Biochemist: What is the target, and what does the starting design look like?

Structural biologist: The target is a GIY-YIG nuclease family protein from Bacteroidota, possibly just one domain of it, and the design is a 79-residue minibinder. All structures and binding effects here are computed, and none has been tested experimentally.

Biochemist: The target sequence is: MKNYNNEPFISTDLNLLKELDSISEKLHKNMITEGKSFIVKDILDKKKFNSFWDFEPHDENKYTKKEYKGIYAFASVTNGIVNFKYIGISQTIKRRFNAHTKRTTRQEASWAYLMIKKDLVEKTLKERESYIPIYQKEKIYPLRFTFFPIEDNMLLHIAEVYCVNKLHSYWNSFETH

The starting binder is: MSDESIIDIELVPRDPGRKVQRARLTVTKEDAREPMKALRELERTSPFGARYERSGDRELITFSSRSDPGDVDLRIYRR

Predicted complex (target, then binder):
């Protein structure tokens, strides 16, 4: 068994930074390109999710679950202007999309819960969670969704931070630690 | 005169059984300016629980991601 805690730094080249710009530009362009992004409400059927994308999925856990690894975005588009609302990364984008749009716990539907927590400050935790389906329907389902595959874990995590800033993704700035 | 900057990047999982991934970027100081400025702006707005630390002429910026799966800290060291 390898001990990865002491692995040496691996040299990387300047192209990492250019890849970050390319990813952010792709996410933006996808939101205004027919066939590269979709209204969330129109792609809620889990059985059809993979049919919308040109990317080759991979099997998760070798049991034929077709998944995508990468960066995803939710945005509104008004008169060609893209307003990014939420950006995230996942090893399993289909599962994460389903969590954001259909699950009803604060841990799974974390973005819907974030919006609720900001709006309904005086409510208890249980009361806030009861609003998750309403917020999903009213605030998330009308948005456009896209993603971009990223295989490299280093690039994946850096891209999340970079794209949130570069694209001015609104709701990410309300996550605190 | 040296115009190079070394940027070390670590992905440190919360679960200590998971692999730490490390990368070293050697760039000119000019090529690093905009990306480092963007990362500093994110630290100030704190969308990912950013933390800034300085020890002498070394800087460390840490972002704590809650993204699925496997919560990680992204650590960026500048010399």
């Amino acid at each position: 068994m390898k001990n990865y805690n002491n692995e040496p730094f691996i040299s990387t080249d300047l192209n990492l930074l250019k890849e970050l710009d390319s990813i952010s530009e792709k996410l933006h362009k996808n939101m205004i390109t027919e066939g590269k992004s979709f209204i969330v409400k129109d792609i809620l059927d889990k059985k059809k999710f993979n049919s919308f994308w040109d990317f080759e999925p991979h099997d998760e856990n070798k049991y034929t679950k077709k998944e995508y690894k990468g960066i995803y975005a939710f945005a509104s588009v008004t008169n060609g202007i893209v307003n990014f609302k939420y950006i995230g990364i996942s090893q399993t984008i289909k599962r994460r999309f389903n969590a954001h749009t259909k699950r009803t716990t604060r841990q799974e539907a974390s973005w819907a819960y974030l919006m609720i927590k900001k709006d309904l400050v005086e409510k208890t935790l249980k009361e806030r969670e009861s609003y998750i389906p309403i917020y999903q329907k009213e605030k998330i389902y009308p948005l456009r969704f896209t993603f971009f595959p990223i295989e490299d874990n280093m690039l994946l995590h850096i891209a999340e931070v970079y794209c949130v800033n570069k694209l001015h993704s609104y709701w990410n700035s309300f996550e605190t630690h | 005169m040296s115009d190079e900057s070394i940027i070390d990047i670590e992905l440190v999982p919360r679960d200590p059984g998971r692999k730490v991934q490390r990368a070293r970027l050697t760039v000119t100081k000019e090529d690093a300016r905009e990306p480092m400025k963007a990362l500093r702006e994110l630290e100030r707005t704190s969308p990912f629980g950013a933390r800034y630390e300085r020890s002498g002429d070394r800087e460390l910026i840490t972002f704590s991601s809650r993204s699925d799966p496997g919560d990680v800290d992204l650590r960026i060291y500048r010399r």

How do they fit together?

Structural biologist: The binder's second strand pairs with the target backbone at Ile10 and Thr12. Binder Ile9, Leu11 and Leu74 cover a helical patch formed by target Met154, His157 and Ile158, while the binder's helix reaches target Leu14, Leu17 and Val161.

Biochemist: What does Leu39Ile do in the binder's helix?

Structural biologist: It is predicted to be neutral. Leu39 only grazes target Val161, and isoleucine finds no steady partner, so little packing seems to be at stake. The starting design remains the parent sequence, the best so far.

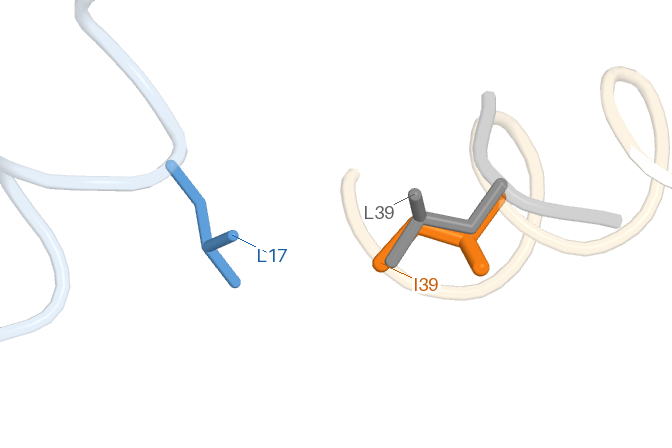
Leu39Ile near target Leu17, with the old binder overlaid on the new pose, the old side chain gray, the new one orange and target residues blue. The close-ups each come from a single predicted structure, whose polar contacts are dashed; only those that persist from model to model count as bonds in the text.

Biochemist: What about Ala23Arg + Glu41Asp + Gly49Asn?

Structural biologist: Predicted affinity rises, and this becomes the parent sequence. On the second strand, Ala23 touches only target Met154, whereas arginine also lies against Ile10 and Thr12. Asp41 in the helix gives up a faint contact with target Asn165, and Asn49 in a loop brushes Val164, Asn165 and Asn172. Arginine's longer reach is a plausible cause, but the substitutions arrive together.

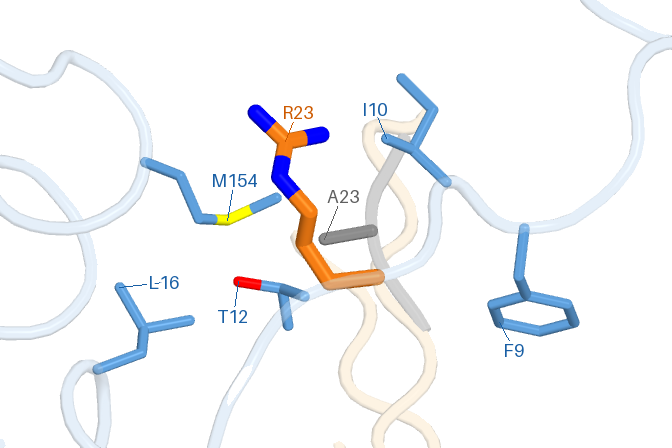
Ala23Arg with target Ile10, Thr12 and Met154.

Biochemist: And Ile9Phe + Leu42Ser + Ser65Leu?

Structural biologist: This variant is predicted to boost binding greatly and is carried forward. On the first strand, Ile9 contacts target Ile158, while the larger phenylalanine spans Leu16, Met154 and Ile158. In the helix, Ser42 trades leucine's packing on target Tyr162 for a hydrogen bond to the Val161 backbone. On the fourth strand, Leu65 rests on target His157, where serine only skims Glu160. Binder Ser67 also switches its hydrogen bond from Glu160 to His157. Fuller burial of nonpolar surface may explain the gain, though no single substitution can claim it.

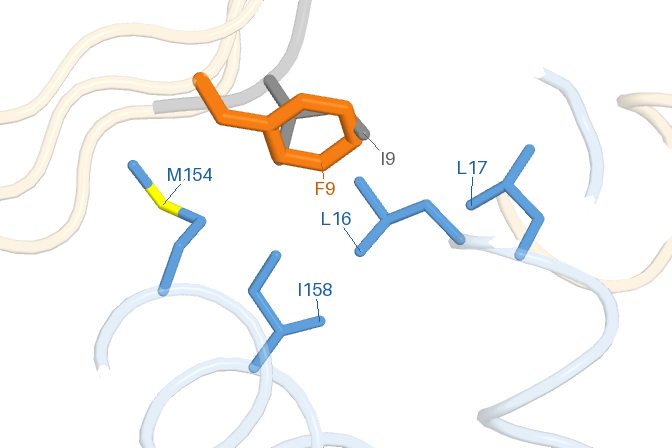
Ile9Phe among target Leu16, Leu17, Met154 and Ile158.

Biochemist: How does Phe9Lys + Leu11Met + Val12Ile fare?

Structural biologist: Predicted affinity falls sharply, and the variant is dropped. All three lie on the first strand, where Phe9 and Leu11 flank target Met154 and Val12 hardly reaches Tyr4. No reliable complex emerges, so the new contacts are unknown. Putting charged lysine into a nonpolar patch is the likeliest problem.

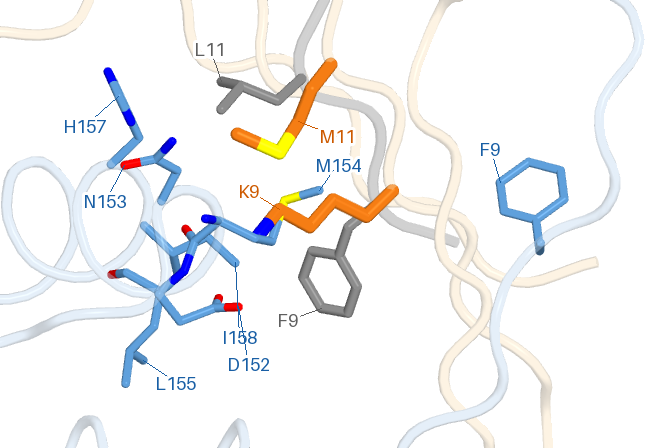
Phe9Lys and Leu11Met overlaid on the earlier pose, near target Met154, His157 and Ile158.

Biochemist: What happens with Arg23Glu?

Structural biologist: Predicted binding is essentially unchanged, so Arg23 stays. In this parent sequence it forms a salt bridge with target Asp152. Glutamate puts a like charge there but keeps the packing on Met154, and binder Phe9 gains a contact with target Leu17. The interface appears able to absorb this one mismatch.

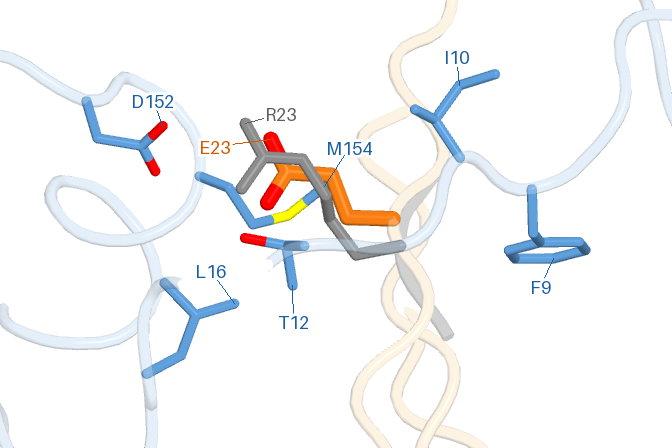
Arg23Glu beside target Asp152 and Met154.

Biochemist: And Gln21Glu, on the same strand?

Structural biologist: It is predicted to be beneficial and joins the parent sequence. Glutamine makes only glancing contact with target Asn153 and Met154, whereas glutamate hydrogen-bonds to Asn153. A carboxylate is a strong acceptor, which may outweigh the contacts that binder Thr45 and Pro47 lose with target Asn165, Asn172 and Ser173.

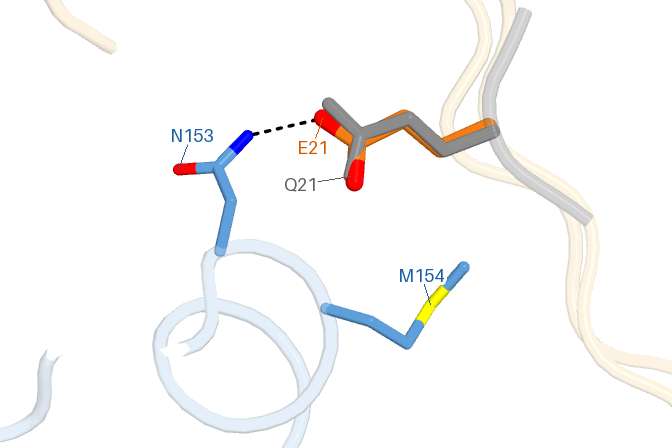
Gln21Glu with target Asn153 and Met154.

Biochemist: What does Thr45Ser do in the helix?

Structural biologist: The prediction is neutral, and it is not kept. Serine hydrogen-bonds to target Asn165, which threonine only brushes, but binder Arg22 loses a bond to the target's Tyr4 backbone. The two effects may cancel.

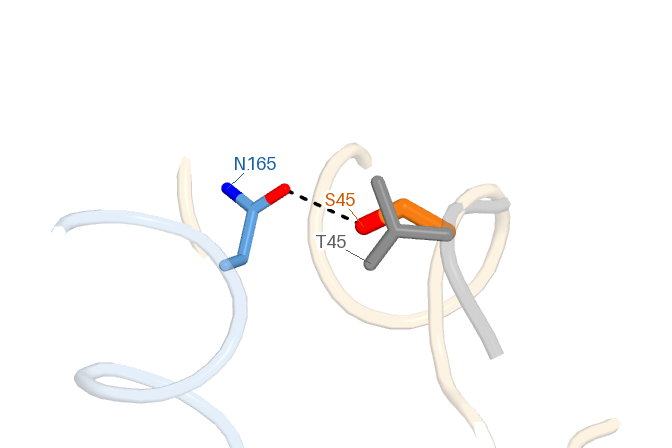
Thr45Ser beside target Asn165.

Biochemist: How about Leu11Asn + Ala38Tyr + Phe48His?

Structural biologist: The set is predicted to be strongly deleterious and is discarded. In the parent sequence, Leu11 sits against target Asn153, Met154 and His157, Ala38 in the helix against Tyr162, and Phe48 in a loop against Glu175. The variant has no convincing placement. Asparagine could spoil the nonpolar packing, or tyrosine could be too bulky for alanine's space.

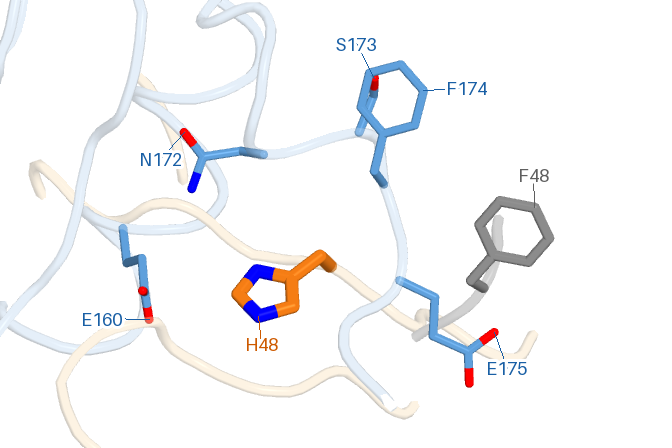
Phe48His overlaid on the earlier pose, near target Ser173, Phe174 and Glu175.

Biochemist: And Arg23Thr + Ser46Tyr + Phe48Ser?

Structural biologist: Predicted affinity holds level, and the parent sequence stands. Thr23 loses the salt bridge to target Asp152 but still packs against Met154. In the loop, Tyr46 covers target Val161, Val164 and Asn172, far more than serine does, while Ser48 retains only a trace of the Glu175 contact. Gains may offset losses, or these contacts may matter little.

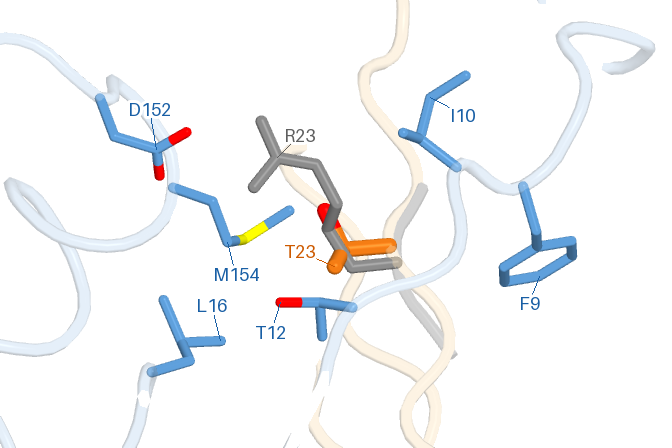
Arg23Thr with target Thr12, Asp152 and Met154.

Biochemist: What comes of Phe9Tyr + Arg22Lys + Phe48Tyr?

Structural biologist: They are predicted to diminish binding severely and are left behind. Arg22, on the second strand, hydrogen-bonds to the target backbone at Tyr4, Asn5 and Glu7, a network that lysine's single amino group would struggle to match. Tyr9 would bring a hydroxyl to the nonpolar patch, and Tyr48 another near target Glu175. Without a trustworthy model of the complex, these remain inferences.

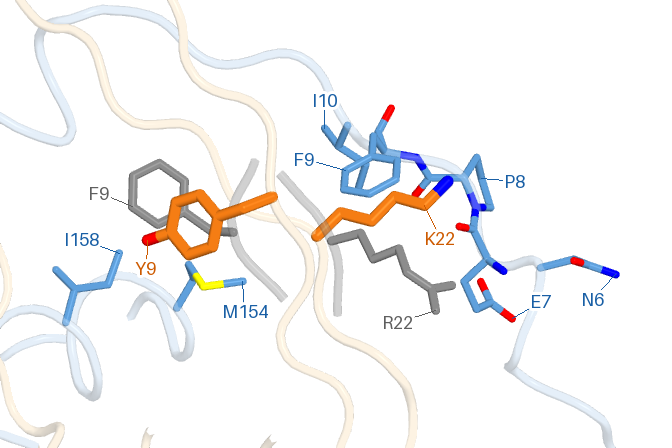
Arg22Lys and Phe9Tyr overlaid on the earlier pose, near target Glu7, Phe9, Met154 and Ile158.

Biochemist: What about Gly17Val + Arg24Gln + Asp68Thr?

Structural biologist: This variant is predicted to be neutral and is not adopted. Gln24 loses arginine's packing on the target's Phe9 but preserves the pairing with Ile10 and Thr12, which runs through the backbone. The loop positions are marginal: Val17 loses a faint contact with target Tyr4, and Thr68, like aspartate, just grazes Gln91.

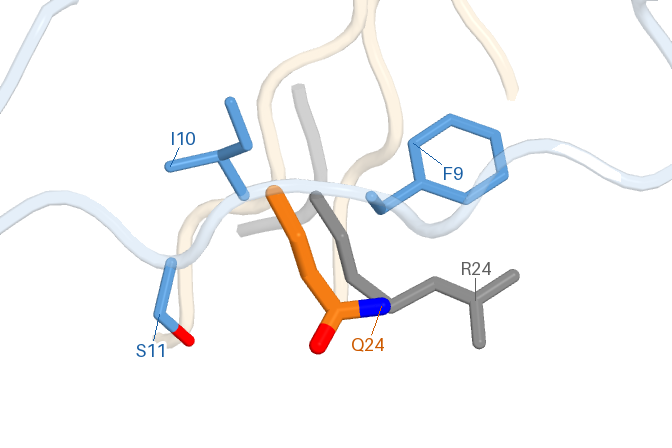
Arg24Gln with target Phe9, Ile10 and Ser11.

Biochemist: What does Arg23Glu do in the current parent sequence?

Structural biologist: Here predicted affinity falls steeply, so Arg23 stays. The salt bridge to target Asp152 is removed, and no dependable pose is found. The same substitution is tolerated alongside Gln21, but the binder now carries Glu21. Two acids near Asp152 may create too much repulsion, which would also fit the tolerance of uncharged Thr23.

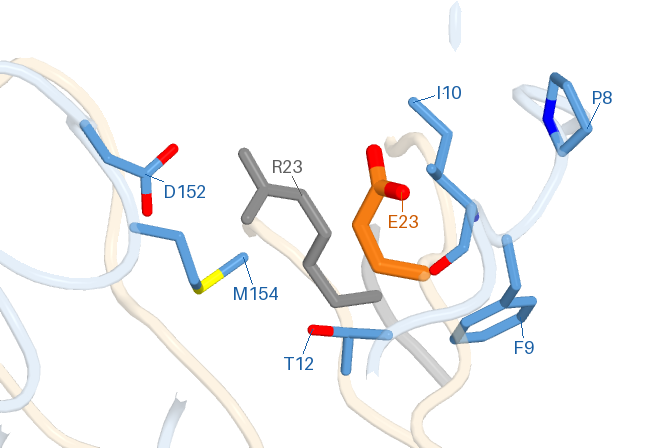
Arg23Glu overlaid on the earlier pose, near target Asp152 and Met154.

Biochemist: And Phe9Ala + Arg24Asn + Leu74Phe?

Structural biologist: The combination is predicted to be highly deleterious and is set aside, with no credible complex to inspect. Alanine would leave much of the target's Leu16, Met154 and Ile158 patch uncovered. Leu74, on the fifth strand, also contacts Ile158, and phenylalanine might crowd it. Asparagine, less suited to strands than arginine, could weaken the pairing at position 24.

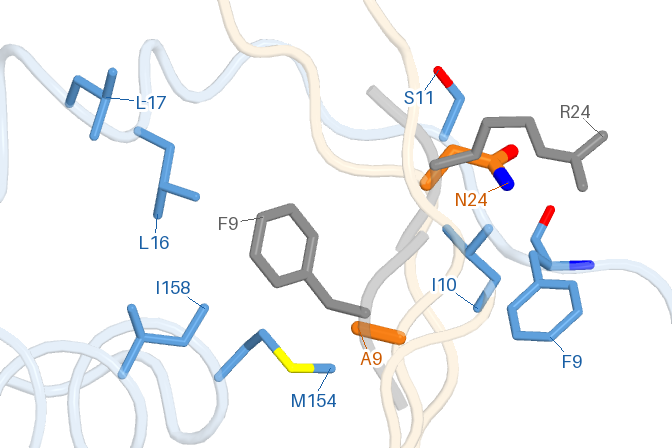
Arg24Asn and Phe9Ala with target Phe9, Ile10, Leu16, Met154 and Ile158.

Biochemist: What does Phe48Ala do alone?

Structural biologist: Predicted binding hardly moves, and the parent sequence is retained. Alanine replaces the ring's packing on target Glu175 with light contacts from Glu175 to His177. The ring seems dispensable, which suggests that the large losses with His48 and Tyr48 come from their companion substitutions.

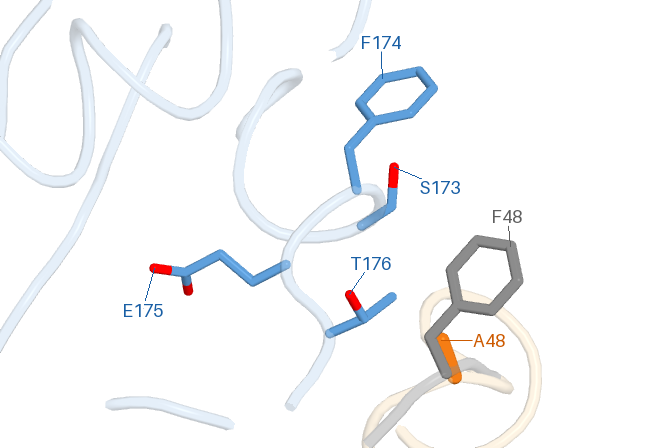
Phe48Ala near target Glu175 and Thr176.

Biochemist: And Ser42Pro?

Structural biologist: It is predicted to be neutral and is not taken up. Proline loses the hydrogen bond to target Val161 and the contact with Asn165, while binder Leu39 gains packing on Ile158 and Val161. Proline usually strains a helix, and the contacts do not fully explain its tolerance here.

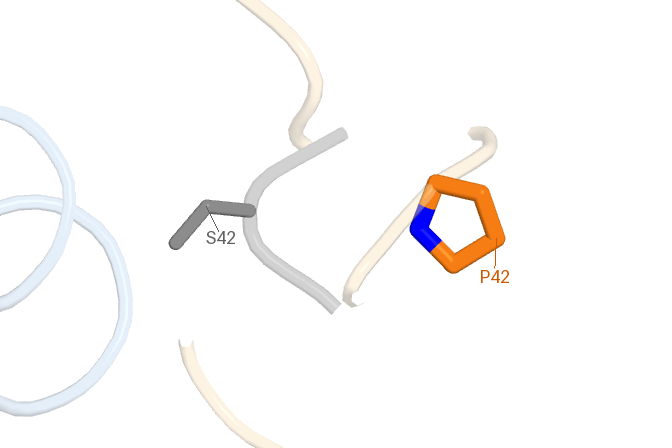
Ser42Pro, with the old binder overlaid on the new pose and no target residue close enough to draw.

Biochemist: Which design comes out best overall?

Structural biologist: The one carrying Ile9Phe + Gln21Glu + Ala23Arg + Glu41Asp + Leu42Ser + Gly49Asn + Ser65Leu. It is predicted to bind far better than the start, with a confidently modeled interface.

Its sequence is: MSDESIIDFELVPRDPGRKVERRRLTVTKEDAREPMKALRDSERTSPFNARYERSGDRELITFSLRSDPGDVDLRIYRR

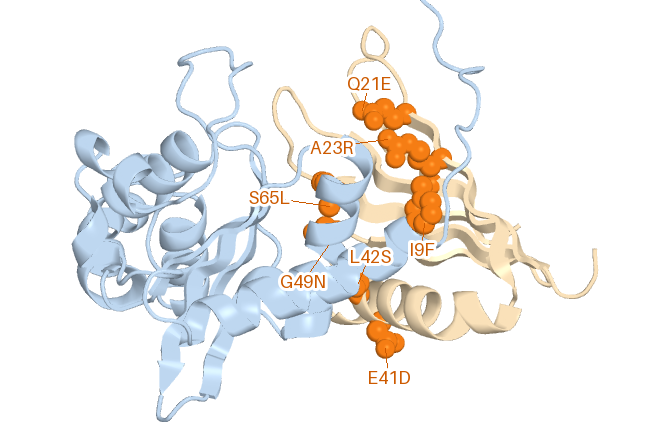
The final complex, with the target pale blue, the binder pale orange and side chains that differ from the start as orange spheres.

Biochemist: So what does this target want from a binder?

Structural biologist: The predictions favor nonpolar coverage of target Leu16, Met154, His157, Ile158 and Val161, supplied by binder Phe9, Leu11, Leu65 and Leu74. They also favor a strand paired with target Ile10 and Thr12, bearing Glu21 to accept a hydrogen bond from Asn153, Arg22 to grip the target's N-terminal backbone, and Arg23 facing Asp152. Binder positions 39, 42, 45 and 48 appear more forgiving.

The models argue against acids at both 21 and 23. Charged, polar or tiny side chains at 9, a polar one at 11, and lysine at 22 also look risky, although that evidence comes only from combined substitutions.